# Stepwise mutation of a minibinder against methionine aminopeptidase

The target was a bacterial methionine aminopeptidase.

Target sequence: MTIEHASELDAMQRVGALVARTLNTMTQAVRPGVTTGELDEVAAACARAAGGRSAPQLTYDFPGFTCISVNDEIVHGIPGPRVLRDGDVVTLDVTLELDGFMADSARTVIVGTGPRGAEQLVRTAHLALEAGLAAARPGKRVRDVGAAIDRTVRSYGARVFKELSGHGIGRQLHEEPSVPNWDDPSASMVLHEGLVIAVEPMIAGRVARVVEDDDGWTYRTHNGTVAVHEEHTIMIRNGEPLILTQV

Starting binder sequence: MEELEKEFSPIIVEIAREIAEIMKKSKGSKKFDKRTKRKILFLMYDFGLSPPKRKKFWELLEFYKEEE

The predicted pose of the binder on its target:
Amino acid sequence: MTIEHASELDAMQRVGALVARTLNTMTQAVRPGVTTGELDEVAAACARAAGGRSAPQLTYDFPGFTCISVNDEIVHGIPGPRVLRDGDVVTLDVTLELDGFMADSARTVIVGTGPRGAEQLVRTAHLALEAGLAAARPGKRVRDVGAAIDRTVRSYGARVFKELSGHGIGRQLHEEPSVPNWDDPSASMVLHEGLVIAVEPMIAGRVARVVEDDDGWTYRTHNGTVAVHEEHTIMIRNGEPLILTQV
Amino acid sequence: MEELEKEFSPIIVEIAREIAEIMKKSKGSKKFDKRTKRKILFLMYDFGLSPPKRKKFWELLEFYKEEE
Repeated sequence: MTIEHASELDAMQRVGALVARTLNTMTQAVRPGVTTGELDEVAAACARAAGGRSAPQLTYDFPGFTCISVNDEIVHGIPGPRVLRDGDVVTLDVTLELDGFMADSARTVIVGTGPRGAEQLVRTAHLALEAGLAAARPGKRVRDVGAAIDRTVRSYGARVFKELSGHGIGRQLHEEPSVPNWDDPSASMVLHEGLVIAVEPMIAGRVARVVEDDDGWTYRTHNGTVAVHEEHTIMIRNGEPLILTQV
Repeated sequence: MEELEKEFSPIIVEIAREIAEIMKKSKGSKKFDKRTKRKILFLMYDFGLSPPKRKKFWELLEFYKEEE
């Protein structure tokens, strides 16, 4: 959406803050022995207490409240009986609806003592997100965001999933524009003040292709490599973008 | 044909072939079930199909629909 009124900004800040609080609560519950279904229940309780609903459930009839993706699962992992173990790399991806507005944010958490290189991969995704946000300015193009992300990811020896993109959001989960994580010449839309987008680097430590899992929802790496995902919903403005998915 | 396929990642080509098979089976119908509508939506936004790429994707889909 494009935020044009103070009431729209207030609504987007409320749903964004709820997403951030929900993510923080889920993160605090991550430990060896917890199931992804239990983490999803924590998120549902937090969101529902504030009147929030699952945007993936509303939009797609997704079988979970949130998306929880583990190790080689890149996105859209289904919460369930999977027990988290020491060394698992877990992405928590929360998209909520509140009062007709939606926001989306994700973070990757390492369970206990992570495998060698996993912390650097998570740090790389975070730095790539920061670089993308720094490029997200009025008068720039959508492709400039992806260029900053890809350049940062490559500088640390990692790779983006070019198949997967961020997106516009606000009144619906997915809106124009697509926001690629690389310098895609076709992503030529000019960023304007008030535009709301989800910026979401999805990366691996080496080249990997995206394949669909047999569950029809989960996307995973073809070769078992670990994937990491970091995301914020932002509003474009003069100066730095406003991060909506913060407390 | 092969040149058109090369413009898309393997996962997008796989999805295009799947949708084309659904369209063949529902000859004369343009109604998609919920799973197919979801896949189309993912192609538009999660898989980053810009408007120019969407046009080429529909061309690929028509080619597969007519394929034996």

All structures and effects on binding were computed rather than measured.

## 1. Glu18Arg, Tyr45Asp and Pro51Lys

The first step combined Glu18Arg, Tyr45Asp and Pro51Lys. In the starting binder, Glu18 on helix 2 lay near the like-charged target Glu212. Tyr45 on helix 3 rested against target His174, Glu175 and Glu176, its backbone hydrogen-bonded to Ser178, while Pro51 on helix 4 had no stable partner.

The modelled interaction became far stronger, and this design became the template for further mutation. In a shifted pose, Arg18 formed a salt bridge with target Glu212 and hydrogen bonds to the backbone of Glu212 and Asp213. Asp45 hydrogen-bonded to target Tyr60 and touched His174, whereas Lys51 remained unengaged. Replacing repulsion with attraction probably helped, although no mutation could be credited individually.

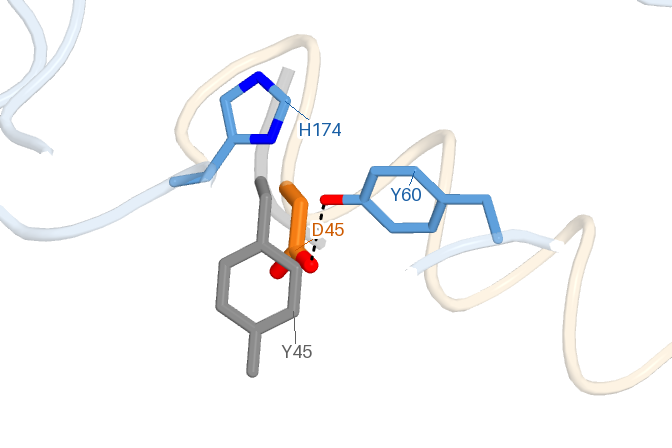
Tyr45Asp with target Tyr60 and His174, the old binder overlaid on the new pose (old side chain gray, new orange, target residues blue). These views use one predicted model apiece and draw its polar contacts as dashes; the text follows the consensus of the predictions, so the two can differ.

## 2. Ser9His, Arg38Asp and Asp46Leu

Ser9His altered a binder loop residue that grazed target Glu163. On helix 3, Arg38Asp replaced the salt-bridge partner of target Asp61, and Asp46Leu replaced a side chain hydrogen-bonded to target His76 and Tyr219.

The combination was predicted to be harmful and was discarded. His9 contacted target Glu163, Asp38 met Tyr60, and Leu46 lay against Leu164 and Tyr219. These contacts apparently failed to offset the lost polar interactions and a new negative charge near target Asp61.

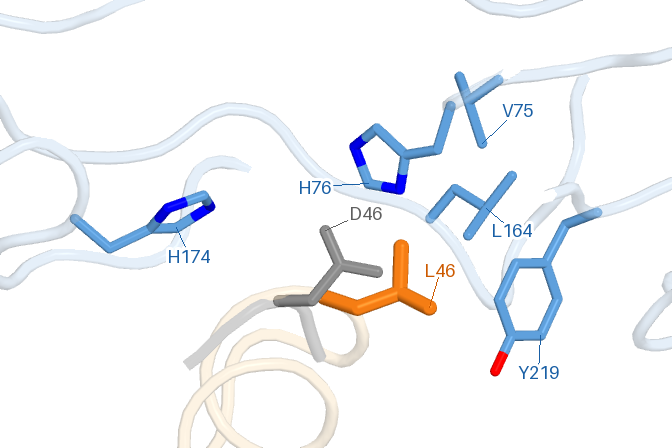
Asp46Leu among target Val75, His76, Leu164, His174 and Tyr219.

## 3. Arg18Thr, Phe42His and Asp46Asn

Arg18Thr, Phe42His and Asp46Asn were introduced together. In the template, Arg18 paired with target Glu212, Phe42 on helix 3 sat among target Tyr60, His76 and Trp217, and Asp46 bonded to His76 and Tyr219.

This variant was expected to be a far weaker binder and was dropped. It could not be placed reliably on the target, leaving its contacts unknown. Losing both a charge pair and a hydrophobic ring was a plausible cause.

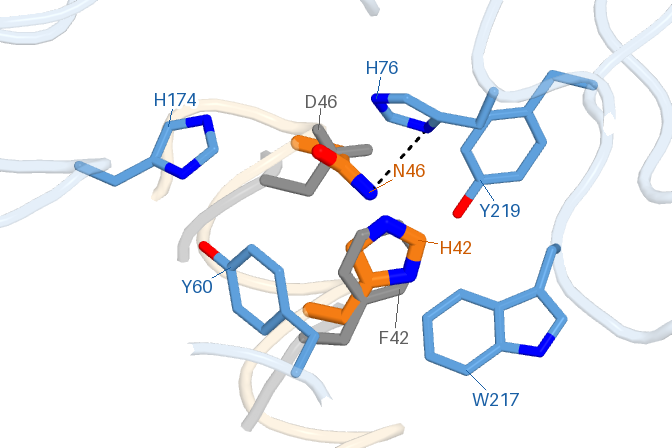
Asp46Asn and Phe42His with target Tyr60, His76, His174, Trp217 and Tyr219.

## 4. Ile15Lys

Ile15Lys changed a helix 2 residue that lay against target Glu212 and Tyr219. The mutation was predicted to be highly damaging, and the template was retained.

Lys15 formed a salt bridge with Glu212 and a hydrogen bond to Tyr219, but binder Lys39 and Arg38 lost their respective bridges to target Glu212 and Asp61. In this template, the lysine may have competed with existing charge pairs instead of adding to them.

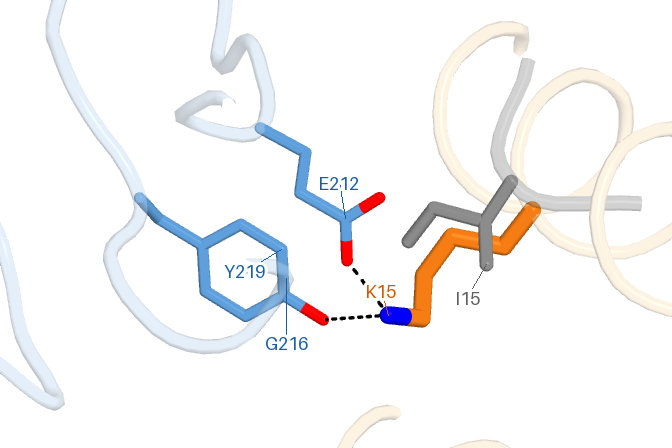
Ile15Lys beside target Glu212, Gly216 and Tyr219.

## 5. Ile15Asn

Ile15Asn replaced the same isoleucine, next to target Glu212 and Tyr219, with a short neutral amide. The modelled interaction became much weaker, so isoleucine stayed.

Asn15 hydrogen-bonded to Glu212 but no longer reached Tyr219, which binder Ile11 now touched. The hydrogen bond was probably a poor exchange for the nonpolar surface that isoleucine had supplied.

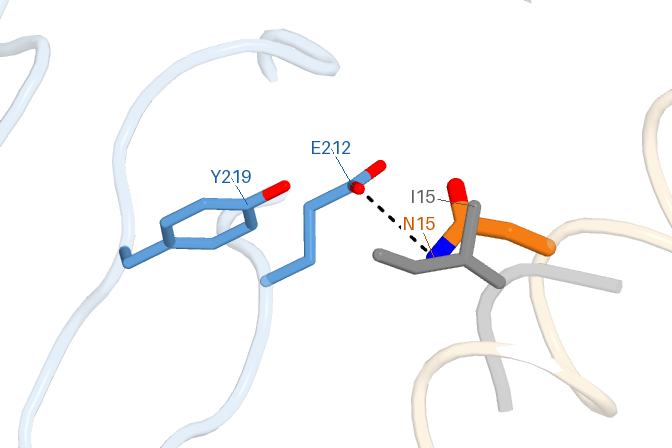
Ile15Asn with target Glu212 and Tyr219.

## 6. Ile11Gln, Phe42Trp and Asp45Leu

This step combined Ile11Gln, Phe42Trp and Asp45Leu. Ile11 on helix 2 had touched target Glu163 and the strand from Val210 to Glu212. Phe42 had contacted target Tyr60, His76 and Trp217, and Asp45 had hydrogen-bonded to Tyr60.

A large loss of binding was predicted, and none of the mutations was kept. Trp42 reached additional target residues, including Pro56, Phe62 and Cys67, but the pose shifted. Gln11 left the target valines, Leu45 retained only His174, and binder Ile15 and Arg18 lost their hold on Glu212. The larger ring may have displaced helix 2, although the other mutations could also have been responsible.

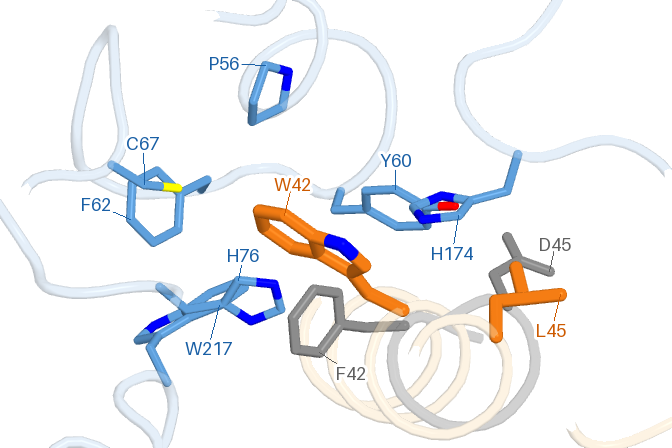
Phe42Trp and Asp45Leu with target Pro56, Tyr60, Phe62, Cys67, His76, His174 and Trp217.

## 7. Ile11Val

Ile11Val shortened the binder side chain touching target Glu163, Val210, Val211 and Glu212. It was predicted to be harmless but offered no gain and was not adopted.

Val11 kept only the contacts with Val210 and Val211, suggesting that this hydrophobic patch mattered more to the position than the flanking glutamates did.

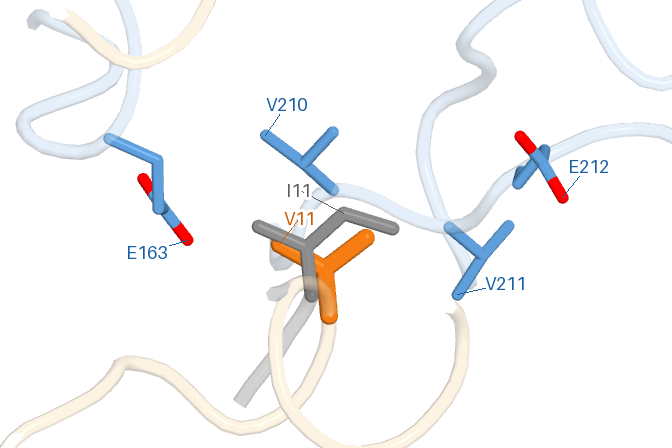
Ile11Val against target Glu163, Val210, Val211 and Glu212.

## 8. Asp45Lys

Asp45Lys reversed the charge of the binder residue that hydrogen-bonded to target Tyr60 and touched His174. The result was expected to bind far more weakly and was set aside.

No dependable pose emerged from which to read contacts. A long cationic side chain presumably suited this site poorly, since it could not accept a hydrogen bond as aspartate could.

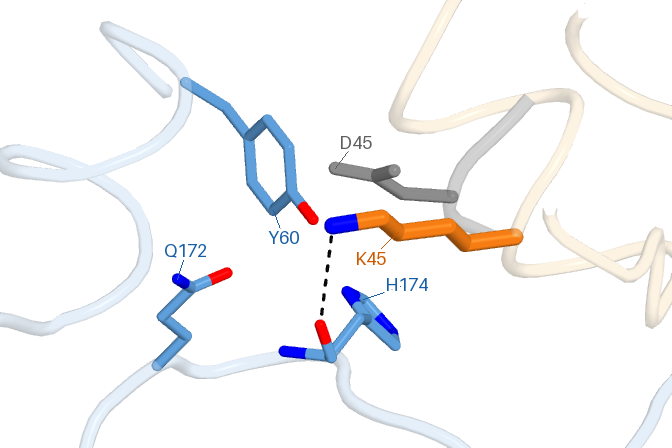
Asp45Lys with target Tyr60, Gln172 and His174.

## 9. Arg18Leu

Arg18Leu removed the binder arginine that bridged to target Glu212 and bonded to the backbone of Glu212 and Asp213. The modelled interaction weakened sharply, and arginine was retained.

Leu18 only brushed Glu212, and binder Ile15 lost contact with target Tyr219. Because this mutation was made alone, it supported the inference that a positive charge here helped to secure helix 2.

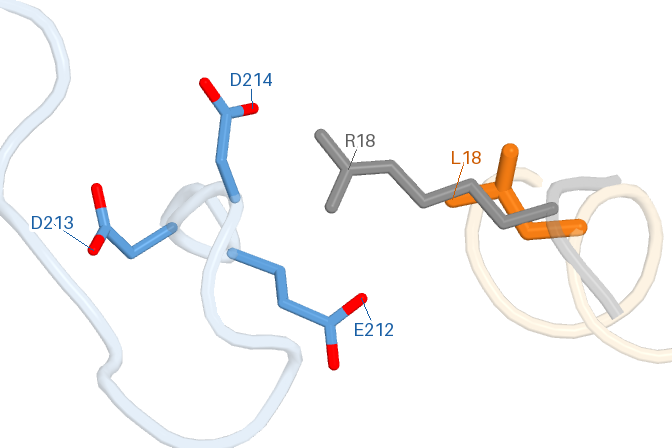
Arg18Leu near target Glu212, Asp213 and Asp214.

## 10. Asp46Thr

Asp46Thr exchanged the binder carboxylate hydrogen-bonded to target His76 and Tyr219 for a small, neutral, branched side chain. The mutation was predicted to be advantageous, and the variant became the new template.

Thr46 fitted against the same residues without those hydrogen bonds, and binder Phe42 gained contact with Tyr219. Threonine may have cost less to bury among these rings than a charged group. Binder Arg18 lost its bonds to the target backbone but kept its salt bridge, suggesting that the charge pair was its more important interaction.

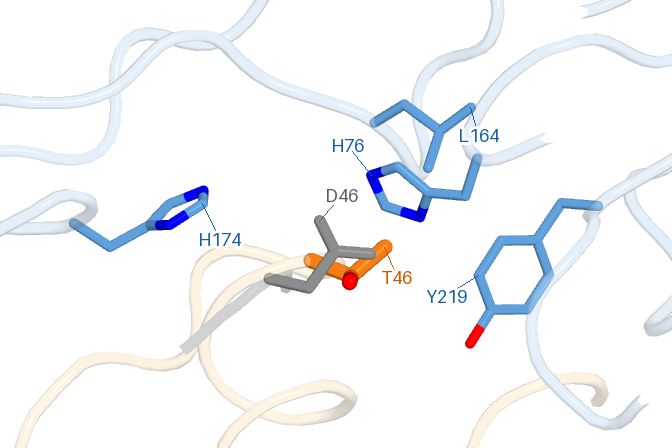
Asp46Thr among target His76, Leu164, His174 and Tyr219.

## 11. Glu21Ala, Lys24Arg and Arg38Lys

Glu21Ala and Lys24Arg altered helix 2 positions without persistent target contacts, while Arg38Lys changed a residue now resting against target Tyr60 and Asp61. Predicted binding was essentially unchanged, and the template stood.

Ala21 and Arg24 remained unengaged. Lys38 preserved the arginine's contacts and formed a salt bridge with Asp61, so either basic residue appeared adequate there.

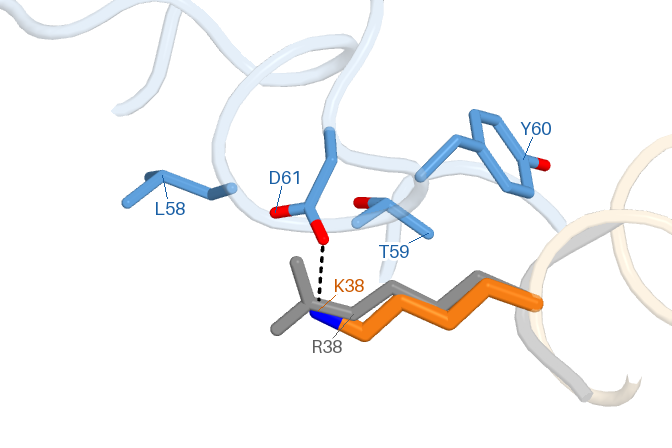
Arg38Lys beside target Leu58, Thr59, Tyr60 and Asp61.

## 12. Ile11Val, Arg18Lys and Thr46Asn

Ile11Val, Arg18Lys and Thr46Asn were applied together. Ile11 had touched target Val210 and Val211, Arg18 had paired with Glu212, and Thr46 had contacted His76 and Tyr219. The set was predicted to be tolerated, without benefit, and was not carried forward.

Val11 and Lys18 preserved their predecessors' interactions, and Asn46 hydrogen-bonded to target His76, although contacts with Tyr219 were lost. This tolerance suggested that asparagine had not been the main liability in step 3.

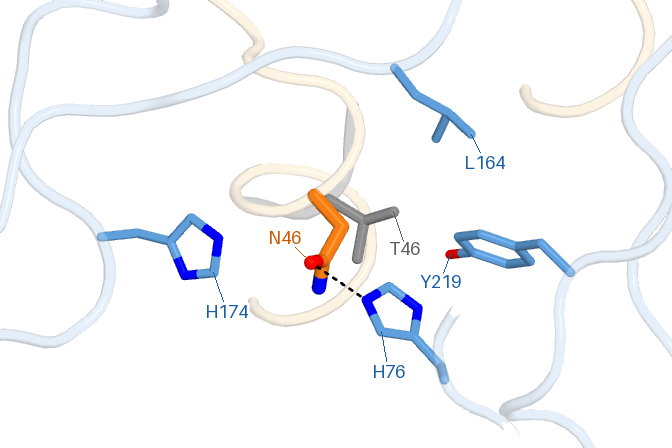
Thr46Asn with target His76, Leu164, His174 and Tyr219.

## 13. Glu14Asp

Glu14Asp shortened an acidic residue on binder helix 2 that had no regular partner on the target. The modelled interaction stayed about the same, as did the choice of template. Asp14 was equally unengaged, consistent with a conservative change outside the interface.

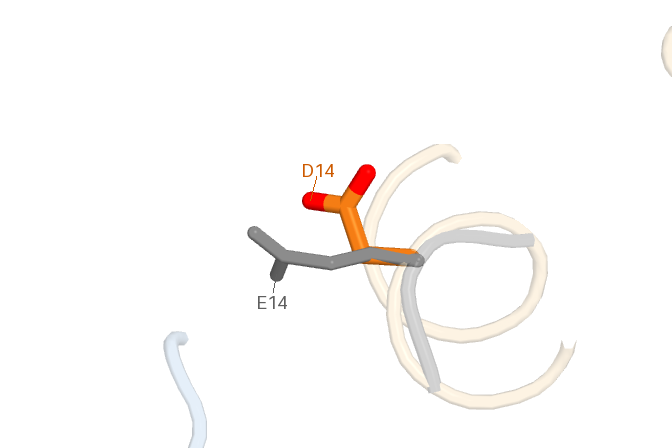
Glu14Asp, with no target residue near enough to be drawn.

## 14. Ile15Val

Ile15Val trimmed the binder side chain lying against target Glu212 and Tyr219. The mutation was predicted to be neutral and was not retained.

Val15 touched only Glu212, while binder Ile11 gained contact with Tyr219. This neighbour, one helical turn away, may have compensated for the smaller side chain.

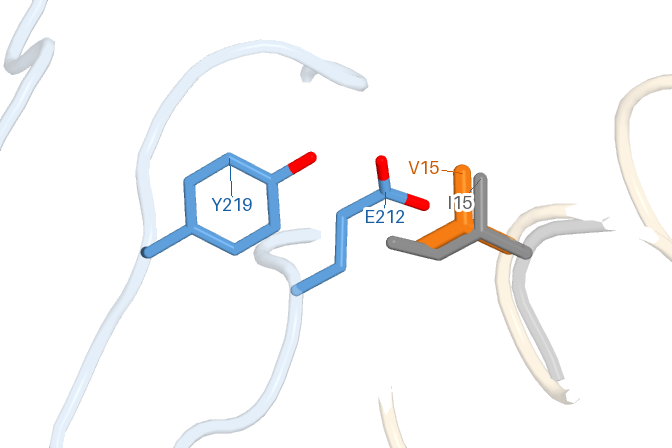
Ile15Val next to target Glu212 and Tyr219.

## 15. Ile11Val, Arg38Lys and Gly48Ser

Ile11Val and Arg38Lys were combined with Gly48Ser. Ile11 had contacted target Val210 and Val211, Arg38 had met Tyr60 and Asp61, and the binder loop residue Gly48 had skimmed target Ser165 and Ser178. The variant was expected to bind about as well as the template, which was kept.

Val11 held the same contacts, Lys38 bridged to target Asp61, and Ser48 hydrogen-bonded to Ser178. The added polar interactions may have done little more than replace bonds to water.

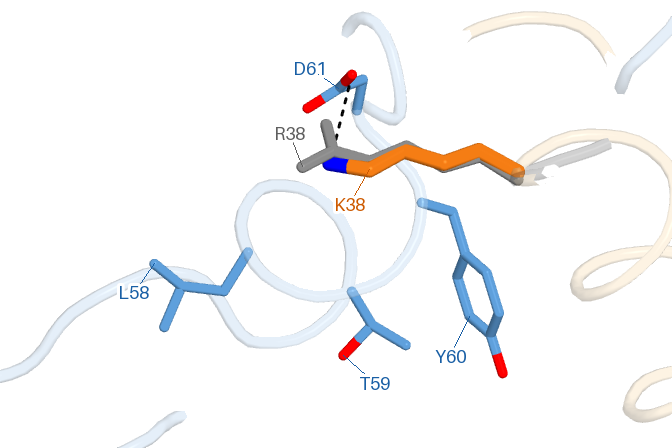
Arg38Lys with target Leu58, Thr59, Tyr60 and Asp61.

## 16. Asp45Leu

Asp45Leu placed a nonpolar side chain of similar shape where aspartate had hydrogen-bonded to target Tyr60 and touched His174. It was predicted to be harmful and was rejected.

Leu45 contacted only His174, and binder Arg38 lost contact with target Tyr60 and Asp61. The aspartate's hydrogen bond therefore seemed to help seat helix 3 against this part of the target.

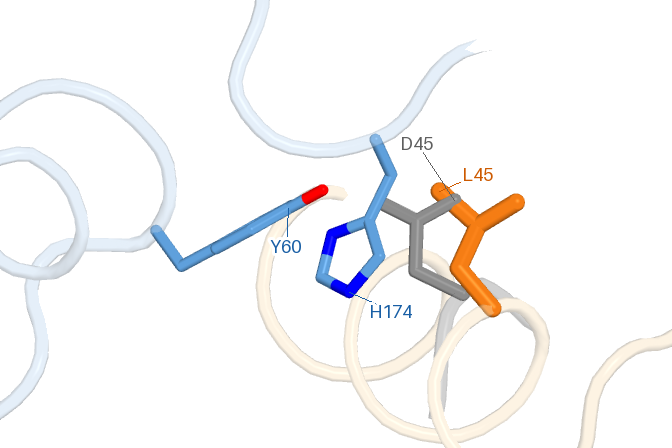
Asp45Leu with target Tyr60 and His174.

## 17. Ile11Gln, Leu41Ile and Lys51Gln

Ile11Gln, Leu41Ile and Lys51Gln were made together. Ile11 had lain against target Val210 and Val211, Leu41 on helix 3 had leaned on Tyr60, and Lys51 had grazed Glu176. The modelled interaction became weaker, leaving the template in place.

Gln11 made only glancing contact with target Glu163 and Val210, as did Ile41 with Tyr60 and Gln51 with Glu176. Poorer hydrophobic packing at binder position 11, position 41 or both was the likely cause.

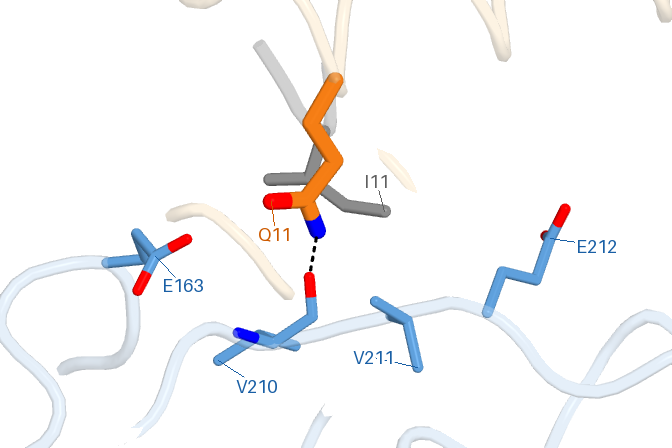
Ile11Gln near target Glu163, Val210, Val211 and Glu212.

## 18. Ile11Val, Ile15Lys and Arg38Lys

This step joined Ile11Val, Ile15Lys and Arg38Lys. In the template, Ile11 touched target Val210 and Val211, Ile15 touched Glu212 and Tyr219, and Arg38 touched Tyr60 and Asp61. The combination was predicted to be tolerated, with no clear gain, and was not adopted.

Lys15 bridged to target Glu212, Lys38 bridged to Asp61, and Val11 also reached Tyr219. Unlike in step 4, binder Lys39 kept its salt bridge. The cost of Lys15 thus seemed to depend on its surroundings, although the roles of binder Val11, Lys38 and Thr46 could not be separated.

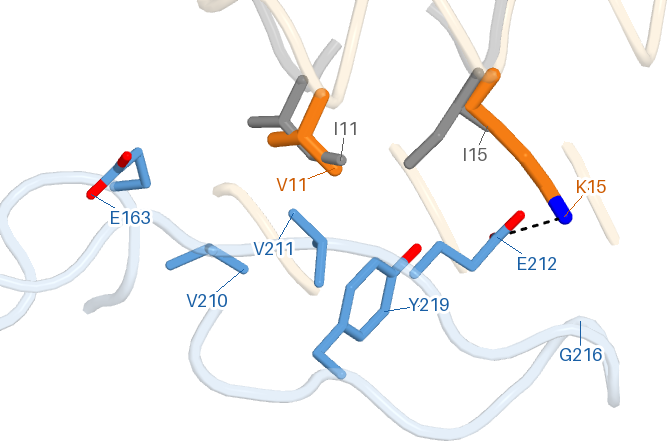
Ile11Val and Ile15Lys with target Glu163, Val210, Val211, Glu212, Gly216 and Tyr219.

## The final design and the target's preferences

The best design overall came from step 10. It carried Glu18Arg, Tyr45Asp, Asp46Thr and Pro51Lys, had a confidently modelled interface, and was expected to be a far stronger binder than the starting design.

Final binder sequence: MEELEKEFSPIIVEIARRIAEIMKKSKGSKKFDKRTKRKILFLMDTFGLSKPKRKKFWELLEFYKEEE

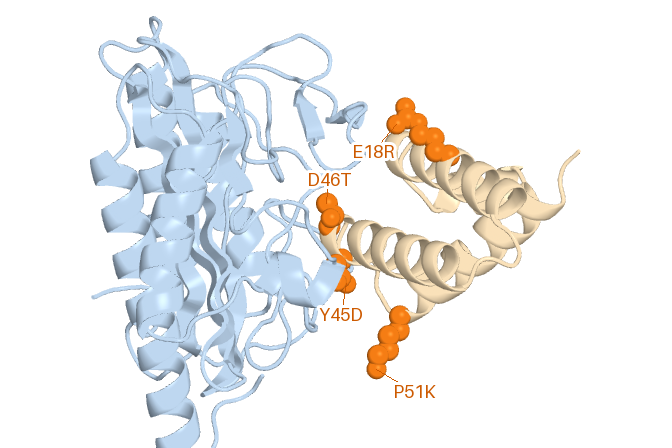
The final complex, with the target pale blue, the binder pale orange and side chains that differ from the start as orange spheres.

On binder helix 2, the predictions favored a branched hydrophobic residue at position 11, against target Val210 and Val211, and another at position 15, near Glu212 and Tyr219. Isoleucine or valine served at either. They also favored arginine or lysine at position 18, opposite target Glu212.

On binder helix 3, they favored a basic residue at position 38 near target Asp61, aspartate at 45 to bond with Tyr60, and a small neutral polar residue, such as threonine, at 46 against His76. The final interface also rested on binder Lys39, paired with target Glu212; Leu41, against Tyr60; Phe42, among Tyr60, His76, Trp217 and Tyr219; and Phe47, against Glu163, Leu164 and Tyr219. These last residues were never mutated alone, so their requirements remained less certain.

The predictions disfavored leucine at binder position 18, asparagine at 15, and leucine or lysine at 45, while lysine at 15 was tolerated only alongside other changes. Glutamine at 11, aspartate at 38 and replacements of Phe42 appeared only in combinations predicted to be damaging, and so warranted caution. Overall, the predictions favored basic side chains facing the target's acidic residues and snug packing against its aromatic ones, and did not reward new contacts made at the expense of these.